# Swapping residues on a nanobody against an ArsR family regulator

The target is an ArsR family transcriptional regulator from Methanomicrobiales.

Target sequence: MTDKIRGDAKSYGLPPEIESSLQKSGGIDGIVSKMPDEDTIGQICTLHHVLSDQNRMKILLMLSKQQLCVCVIRTVLDIADSKLSYHLSVLKENGLIFGEQQGNWIIYSLTDKGRALLP

Starting nanobody, numbered sequentially along the chain: QLQLVESGGGLVQAGGSLRLSCTASGWLFIMGWFRQGPGKEREFVAWIGLLGGITYYADSVKGRFTISRDNAKNTLYLQMNSLKSEDTAVYYCAALGPNQPGYLEDASSWGKGTRVTVSS

Predicted starting complex, target first:
């Protein structure tokens, strides 16, 4: 039906394969009900946005091999201290890394959440 | 309200196999298994991530246990082979959302557990 654009798939004359699949899954409403809610989708997007920075990705990849002190991370990245602190803060705030004080050093490790986001 | 329901526990002889299932009522980012043996603290067994099928195993079960998930059914599985008496425990399913702490042990969503008993 040309004047009807909501989730009634039969009204559009869909390709037979698409129409059959939609009916088996409960139509448009069935697709929507199987998706996470908007807040969950937003949270997933935030985590993937955190990974879109090369320095943060390098930090995660290094920590996937072993825990490291901030001094080693800084040496490898060769960036300003304020920029490193910012990136570590972003990773920590999103639960991707964990920092633990050991004497004069902070030792960083990858969390389960951080590991799950890496190939 | 996210709910996790385990099944598949039972009595099995050493060397045998069991397959545990955990059905979730909603979408999950990381799912995994913990276990608690008699008089012991709860310990990590394995987890599986959503993307790419990334898995992680405790050393004590590596090579013997296989974790998997079926996202169409919202179901997590643990295939346990070559079972030993030290695998006797209540097995708990846990799930971590993207906005929760970074470790699965700190997840807010846990099942009630299913008992596995391995006899000699």
């Amino acid at each position: 039906m040309t004047d009807k654009i909501r989730g009634d798939a039969k009204s559009y004359g869909l390709p037979p394969e698409i129409e059959s699949s939609l009916q088996k899954s409960g139509g448009i409403d069935g697709i929507v009900s199987k998706m996470p809610d908007e807040d969950t989708i937003g949270q997933i997007c935030t985590l993937h946005h955190v990974l879109s920075d090369q320095n943060r990705m390098k930090i995660l990849l290094m920590l996937s091999k072993q825990q490291l002190c901030v001094c080693v991370i800084r040496t490898v990245l060769d960036i300003a201290d304020s920029k490193l602190s910012y990136h570590l803060s972003v990773l920590k705030e999103n639960g991707l890394i964990f920092g633990e004080q050991q004497g004069n050093w902070i030792i960083y490790s990858l969390t389960d959440k951080g590991r799950a986001l890496l190939p | 309200q996210l709910q996790l329901v385990e099944s598949g526990g039972g009595l099995v002889q050493a060397g045998g196999s069991l397959r545990l299932s955990c059905t979730a009522s909603g979408w999950l980012f990381i799912m995994g298994w913990f276990r608690q043996g008699p008089g012991k603290e709860r310990e990590f067994v394995a987890w599986i991530g959503l993307l790419g099928g990334i898995t992680y195993y405790a050393d004590s079960v590596k090579g013997r246990f296989t974790i998997s998930r079926d996202n169409a059914k919202n179901t997590l599985y643990l295939q346990m082979n070559s079972l030993k008496s030290e695998d006797t425990a209540v097995y708990y399913c846990a799930a971590l959302g993207p906005n929760q702490p970074g470790y699965l042990e700190d997840a807010s969503s846990w099942g009630k557990g299913t008992r596995v008993t391995v006899s000699s």

All structures and binding effects described here are predicted by computation, and none has been measured.

## The nanobody face opposite target D112 to A116

What does I30T+W47L do to the starting design? Binder I30 rests against target D112 and A116, while binder W47 covers both, plus target R115, and hydrogen-bonds to D112.

Result: The variant ranks lower, so the starting design remains the current lead. The model cannot place it reliably. Both side chains shrink, and leucine lacks tryptophan's hydrogen-bond donor, so either swap could be responsible.

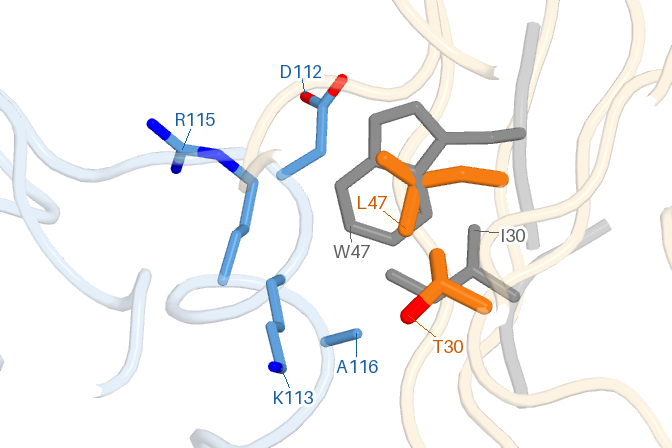
Binder I30T+W47L beside target D112, K113, R115 and A116, with old side chains in gray, new ones in orange and target residues in blue. The close-ups each come from a single predicted structure, whose polar contacts are dashed; some don't hold up in repeat predictions, and the text doesn't count them.

## The loops facing the target's helices

How does W27Y+L51I fare? Binder W27 lies against target P36, T40 and I44, and binder L51 has no consistent partner.

Result: It ranks about the same and is not kept. Binder Y27 holds on to target P36 and I44 but not T40, and binder I51 only grazes target H48. A smaller aromatic ring seems adequate at 27, at least in this pairing.

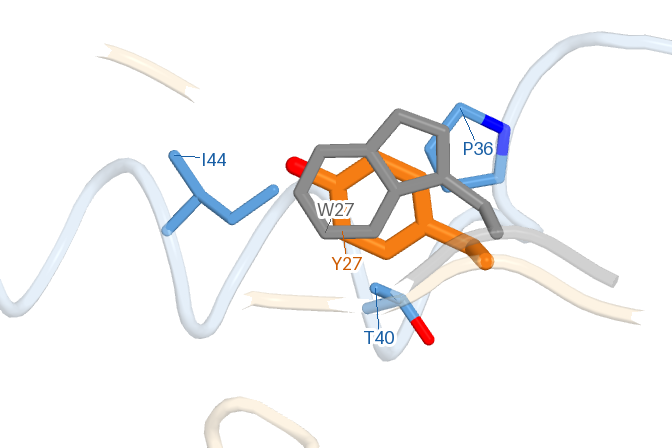
Binder W27Y with target P36, T40 and I44.

What happens with N99Y, at a binder asparagine that leans on target Q43?

Result: By the model, this variant is less likely to bind. No dependable complex emerges, so the idea that tyrosine is too bulky for this spot remains a guess.

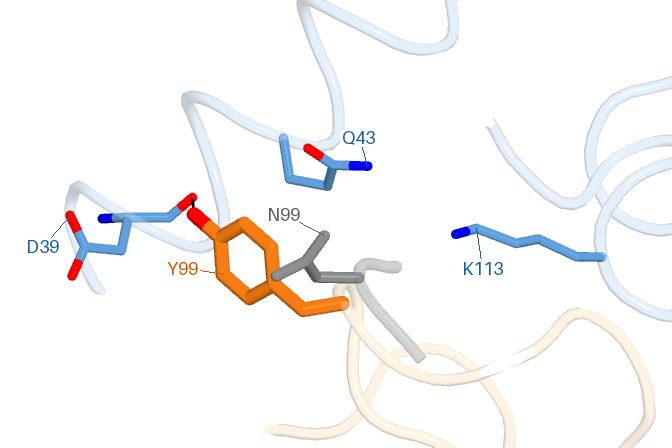
Binder N99Y near target D39, Q43 and K113.

What about F29R+G102V? Binder F29 touches target L117, and the backbone of binder G102 hydrogen-bonds to target T111 and to the backbones of target D112 and K113.

Result: The pair ranks far lower, with no trustworthy placement. Arginine would bring a charge to a hydrophobic contact, and branched valine could distort a close backbone fit, but the two effects cannot be separated.

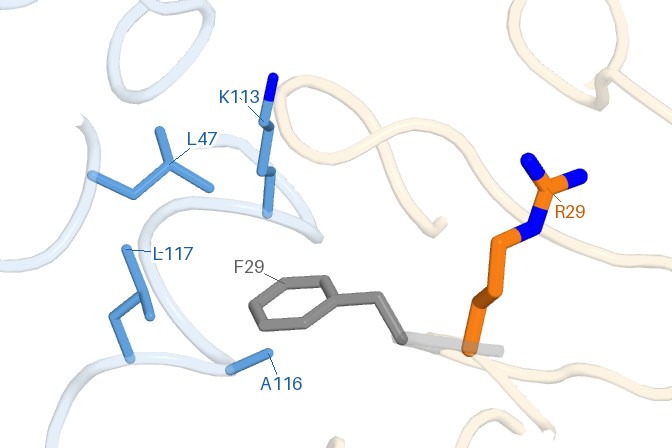
Binder F29R, overlaid on the earlier design's pose, with target L47, K113, A116 and L117.

Where does F29L+P98W land? Binder F29 meets target L117, while binder P98 sits on target Q43 and I44 and hydrogen-bonds through its backbone to target K113.

Result: This variant is far more likely to bind, by the model, and becomes the current lead. Binder W98 keeps proline's contacts and extends to target L47 and H48, while binder L29 touches target A116 as well as L117. The broad indole ring plausibly covers helix surface that proline leaves bare, though both swaps may contribute.

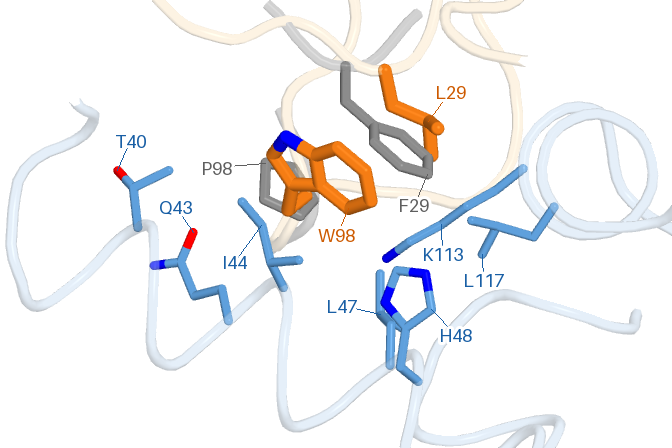
Binder F29L+P98W among target T40, Q43, I44, L47, H48, K113 and L117.

## The long loop, from binder 98 to 103

What is the effect of W27R+Y103D? In the current lead, binder W27 touches target P36 and hydrogen-bonds to the backbone of target K34. Binder Y103 lies against target F98 and T111.

Result: It ranks lower. Binder R27 finds no stable partner. Binder D103 keeps target T111 and bonds to the backbone of target D112, but leaves target F98 and brings its negative charge close to that of D112. Lost aromatic packing and charge repulsion are both plausible costs.

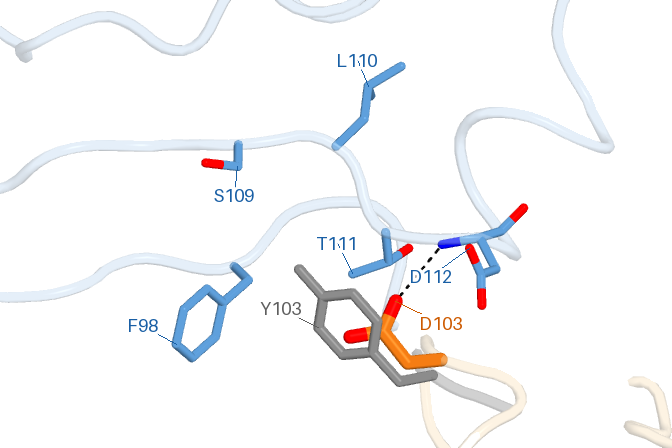
Binder Y103D beside target F98, S109, L110, T111 and D112.

How does W98L alone compare? Binder W98 spans target Q43, I44, L47 and H48, with a backbone hydrogen bond to target K113.

Result: The model rates the leucine version less likely to bind. It keeps all of these except target H48. Elsewhere, binder L29 loses target A116, and binder W27 trades its bond to target K34 for contact with T40 and I44. Tryptophan's reach appears to matter, perhaps also for seating the neighboring loop.

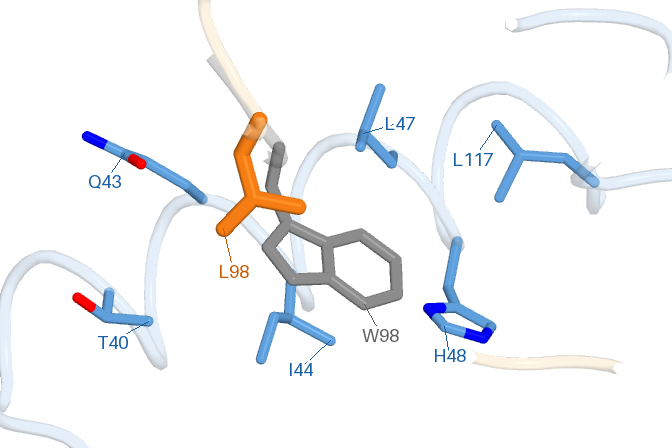
Binder W98L with target T40, Q43, I44, L47, H48 and L117.

What does G102M change? Binder G102 uses only its backbone, hydrogen-bonding to target T111, D112 and K113.

Result: The variant ranks lower. Binder M102 touches target G95 and T111 and keeps the bonds to D112 and K113, but the bond to T111 is gone. Binder Y103 shifts from target F98 to D112, and binder W98 picks up target L117. The added contacts apparently fail to make up for disturbing the close fit that glycine allows.

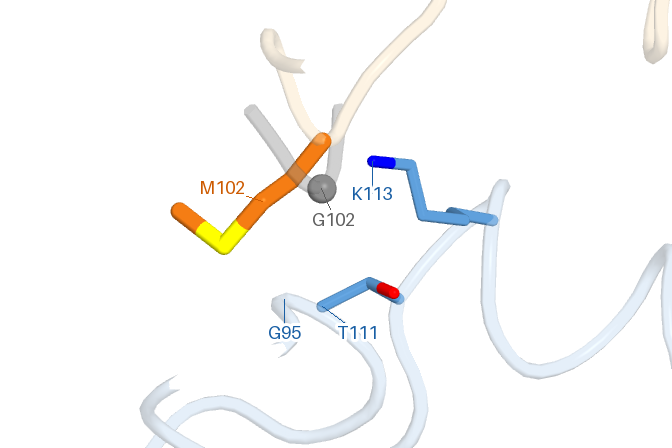
Binder G102M next to target G95, T111 and K113.

And W27R+W98P? Binder W27 engages target K34 and P36, while binder W98 covers target Q43, I44, L47 and H48.

Result: Binding is far less likely, by the model. Binder R27 makes no lasting contact, and binder P98 keeps the backbone bond to target K113 but falls short of L47 and H48. Binder L29 also loses target A116 and L117. Removing both large rings probably loosens the fit across the helices.

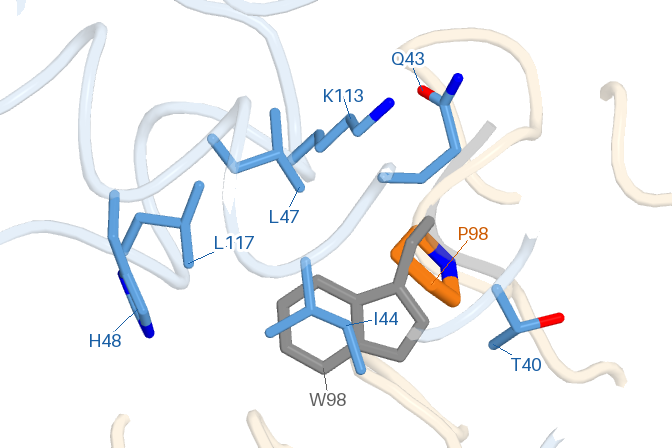
Binder W98P against target T40, Q43, I44, L47, H48, K113 and L117.

What comes of W98P+Y103G? Binder W98 lies along the target helix bearing Q43 and H48, and binder Y103 meets target F98 and T111.

Result: This pair ranks far lower, and the model settles on no clear arrangement. The loop gives up aromatic rings on both sides of its hydrogen-bonding stretch, and glycine may also make it floppier.

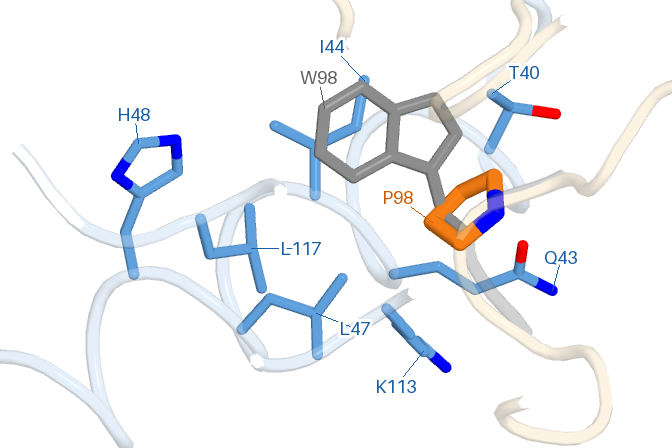
The binder swap W98P, drawn with target T40, Q43, I44, L47, H48, K113 and L117.

How does the loop respond to P101L+G102Y? Binder P101 only brushes target K113, while binder G102 makes the backbone bonds to target T111, D112 and K113.

Result: The variant is far less likely to bind, by the model, and its position on the target is uncertain. A cost from tyrosine would fit the other replacements of this glycine, although losing proline's stiffness could matter too.

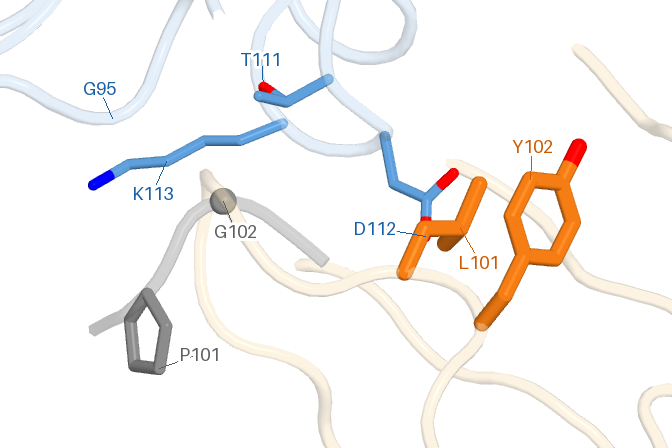
Binder P101L+G102Y, overlaid on the earlier design's pose, with target G95, T111, D112 and K113.

## The target's C-terminal tail

What does G52F do, at a binder glycine with no regular contact on the target?

Result: It ranks higher and joins F29L+P98W in the current lead. Binder F52 lies against target L117, L118 and P119. Binder I54 now reaches target P119 too, and binder W98 gains target L117 while losing Q43. The likely benefit is that the ring covers the target's hydrophobic tail, which glycine has no side chain to reach.

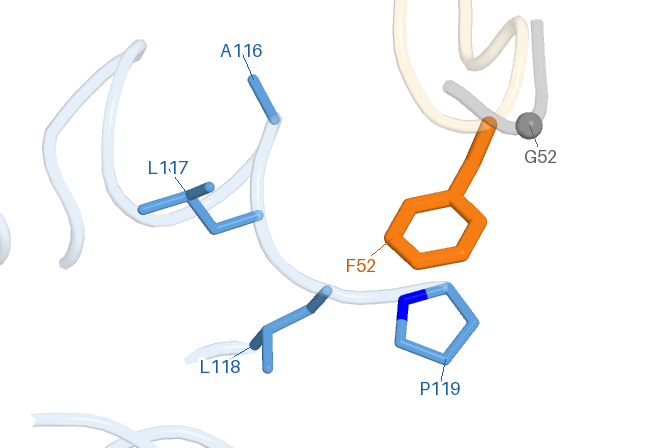
Binder G52F beside target A116, L117, L118 and P119.

Where does F52L+Y103K rank? Binder F52 covers target L117, L118 and P119, and binder Y103 touches target F98 and T111.

Result: It ranks lower than the current lead. Binder L52 misses target P119, and binder K103 retains only target F98. Binder L29 also loses target A116, as binder Y56 does target R115. Each new side chain seems to cover less than the ring it replaces, so either could account for the drop.

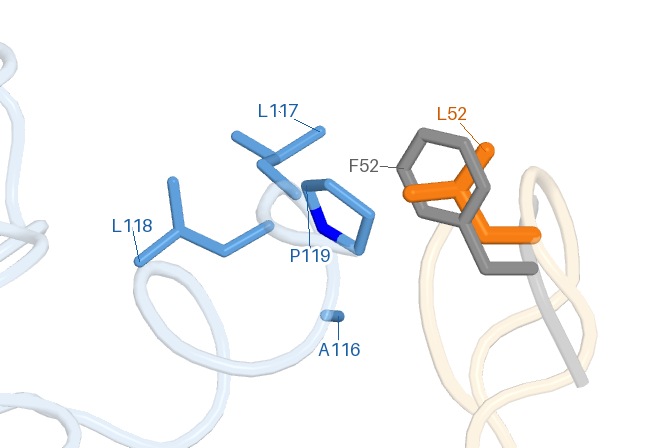
Binder F52L with target A116, L117, L118 and P119.

What about F52H+I54N? Binder F52 rests on target L117 through P119, and binder I54 also touches P119.

Result: The model finds this variant more likely to bind, and both swaps pass into the current lead. Binder H52 preserves the ring's contacts and adds a hydrogen bond to the backbone of target L117. Binder N54 gives up target P119 and bonds to the backbone of target R115. The tail offers polar backbone groups among its greasy side chains, which may suit a polar ring, though neither swap is tested alone.

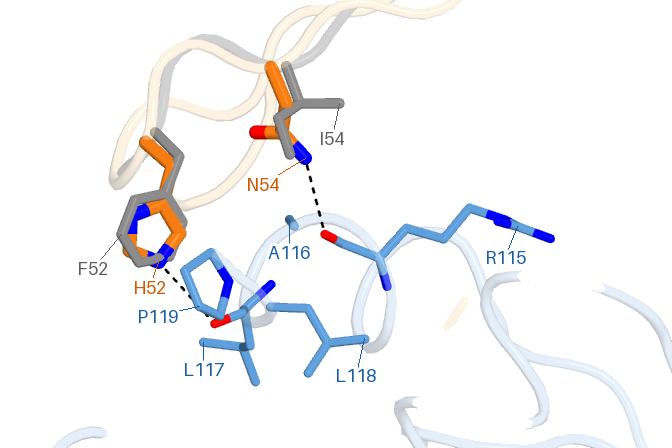
Binder F52H+I54N alongside target R115, A116, L117, L118 and P119.

## The center and rim of the interface

What happens with W47R? Binder W47 lies across target D112, R115 and A116 and donates a hydrogen bond to D112.

Result: The variant ranks far lower. In the predicted complex, binder R47 bonds to the backbones of target S33 and M35, a different patch. Binder Y56 loses target R115, and binder Y103 loses target F98. The shift suggests that the flat tryptophan helps set the nanobody's orientation.

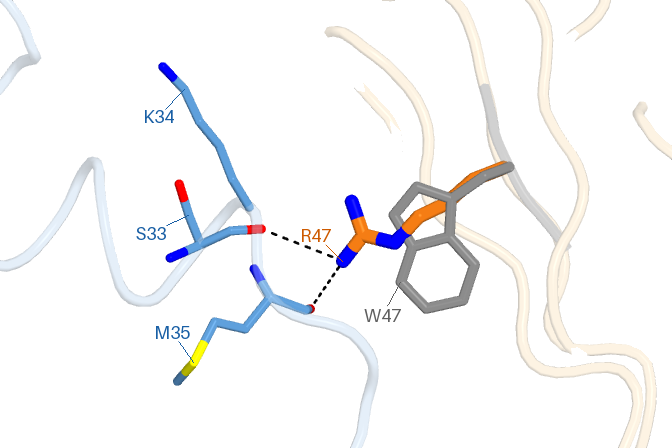
Binder W47R near target S33, K34 and M35, with the old binder overlaid on the new pose.

How does W27R+W47R compare with the current lead? Binder W27 engages target K34 and P36, and binder W47 covers target D112, R115 and A116.

Result: It is less likely to bind, by the model. Binder R27 keeps only target P36, and binder L51 gains target L117. Here binder R47 forms a salt bridge with target D112 but sits near the positive target R115, probably a poor exchange for tryptophan's packing. The contacts do not clearly explain why the drop is milder than with W47R alone.

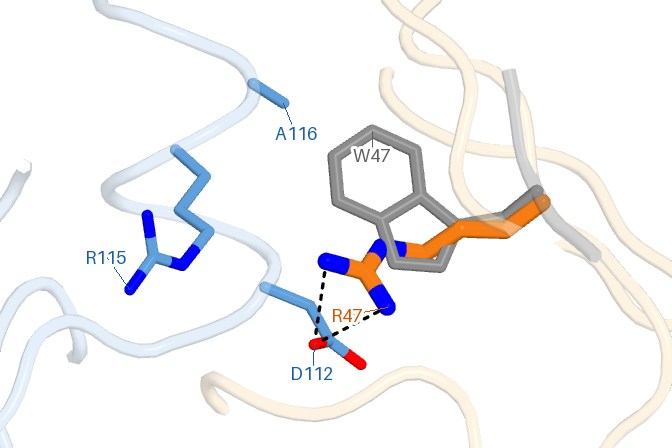
Binder W47R with target D112, R115 and A116.

What is the effect of N54S, where binder N54 hydrogen-bonds to the backbone of target R115?

Result: The ranking is essentially unchanged, and the current lead keeps N54. Binder S54 only skims target R115 and A116, so the asparagine's bond appears dispensable. The earlier gain from F52H+I54N may therefore owe more to histidine, or to removing isoleucine.

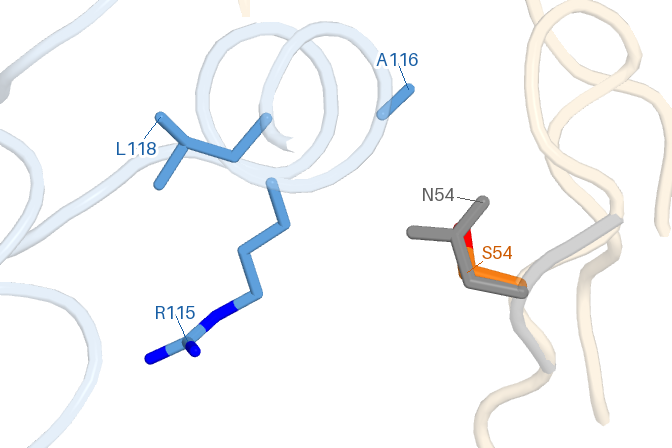
Binder N54S near target R115, A116 and L118.

How does W27L+N99L fare? Binder W27 touches target P36 and bonds to the backbone of K34, while binder N99 sits against target Q43.

Result: This variant ranks far lower, with no reliable docking. Leucine cannot supply the indole's hydrogen bond at 27, and at 99 it puts a hydrophobic group by a polar glutamine. Either or both may be the cause.

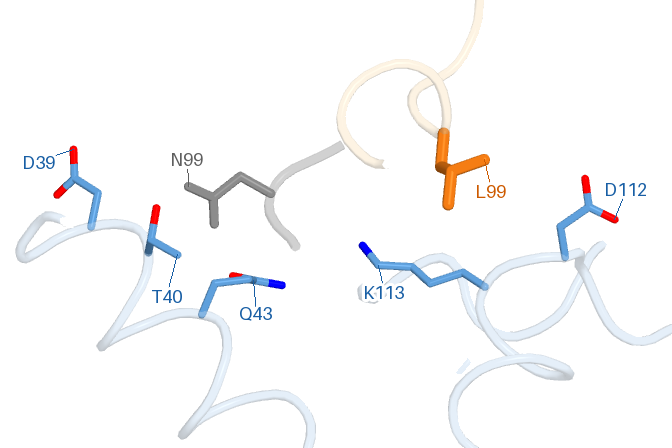
Binder N99L, overlaid on the earlier design's pose, with target D39, T40, Q43, D112 and K113.

What does G49I do, at a binder glycine that lightly brushes target A116?

Result: By the model, binding becomes far less likely. Binder I49 presses against target R115 and A116, but binder W47 loses its bond to target D112 and its contact with A116. Binder H52 also loses its bond to target L117. Isoleucine seems to act as a wedge where glycine lets the surfaces close.

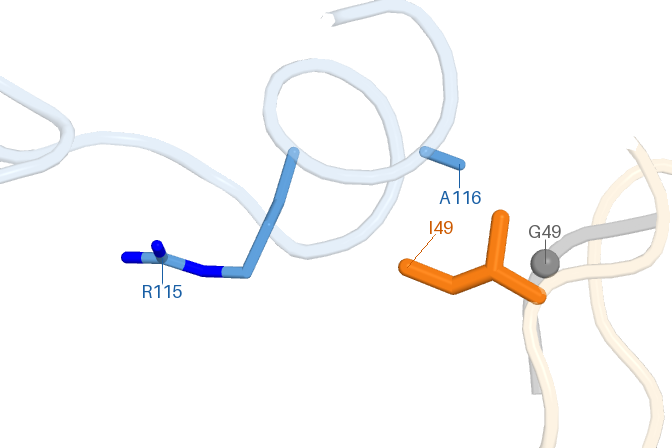
Binder G49I facing target R115 and A116.

## The whole interface

The best design overall carries F29L+G52H+I54N+P98W and ranks far higher than the start.

Final sequence: QLQLVESGGGLVQAGGSLRLSCTASGWLLIMGWFRQGPGKEREFVAWIGLLHGNTYYADSVKGRFTISRDNAKNTLYLQMNSLKSEDTAVYYCAALGWNQPGYLEDASSWGKGTRVTVSS

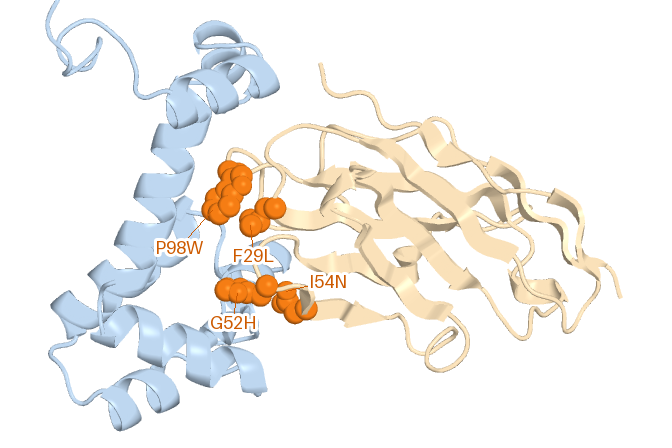
The final complex, with the target in pale blue, the binder in pale orange and side chains that differ from the start as orange spheres.

The predictions favor broad rings around a close backbone fit. Tryptophan is preferred at binder 98, where it reaches along the target helix to L47 and H48, and at binder 47, where it covers target D112, R115 and A116. Binder Q100, G102 and L104 supply backbone hydrogen bonds to the target's T111 to K113 stretch. Glycine is favored at binder 102 and 49, where larger residues add contacts but cost hydrogen bonds.

At the target's tail, the model favors a ring at binder 52, with histidine offering both packing and a backbone bond, beside a small polar asparagine or serine at 54. It also prefers asparagine to tyrosine at binder 99. Aromatics at binder 27 and 103 and hydrophobic residues at 29 and 30 look suitable, though that evidence comes only from combined swaps.

The changes to avoid, by these predictions, are crowding the glycines at binder 49 and 102, shrinking binder W98, and replacing interface aromatics with charged side chains, even where a salt bridge is on offer.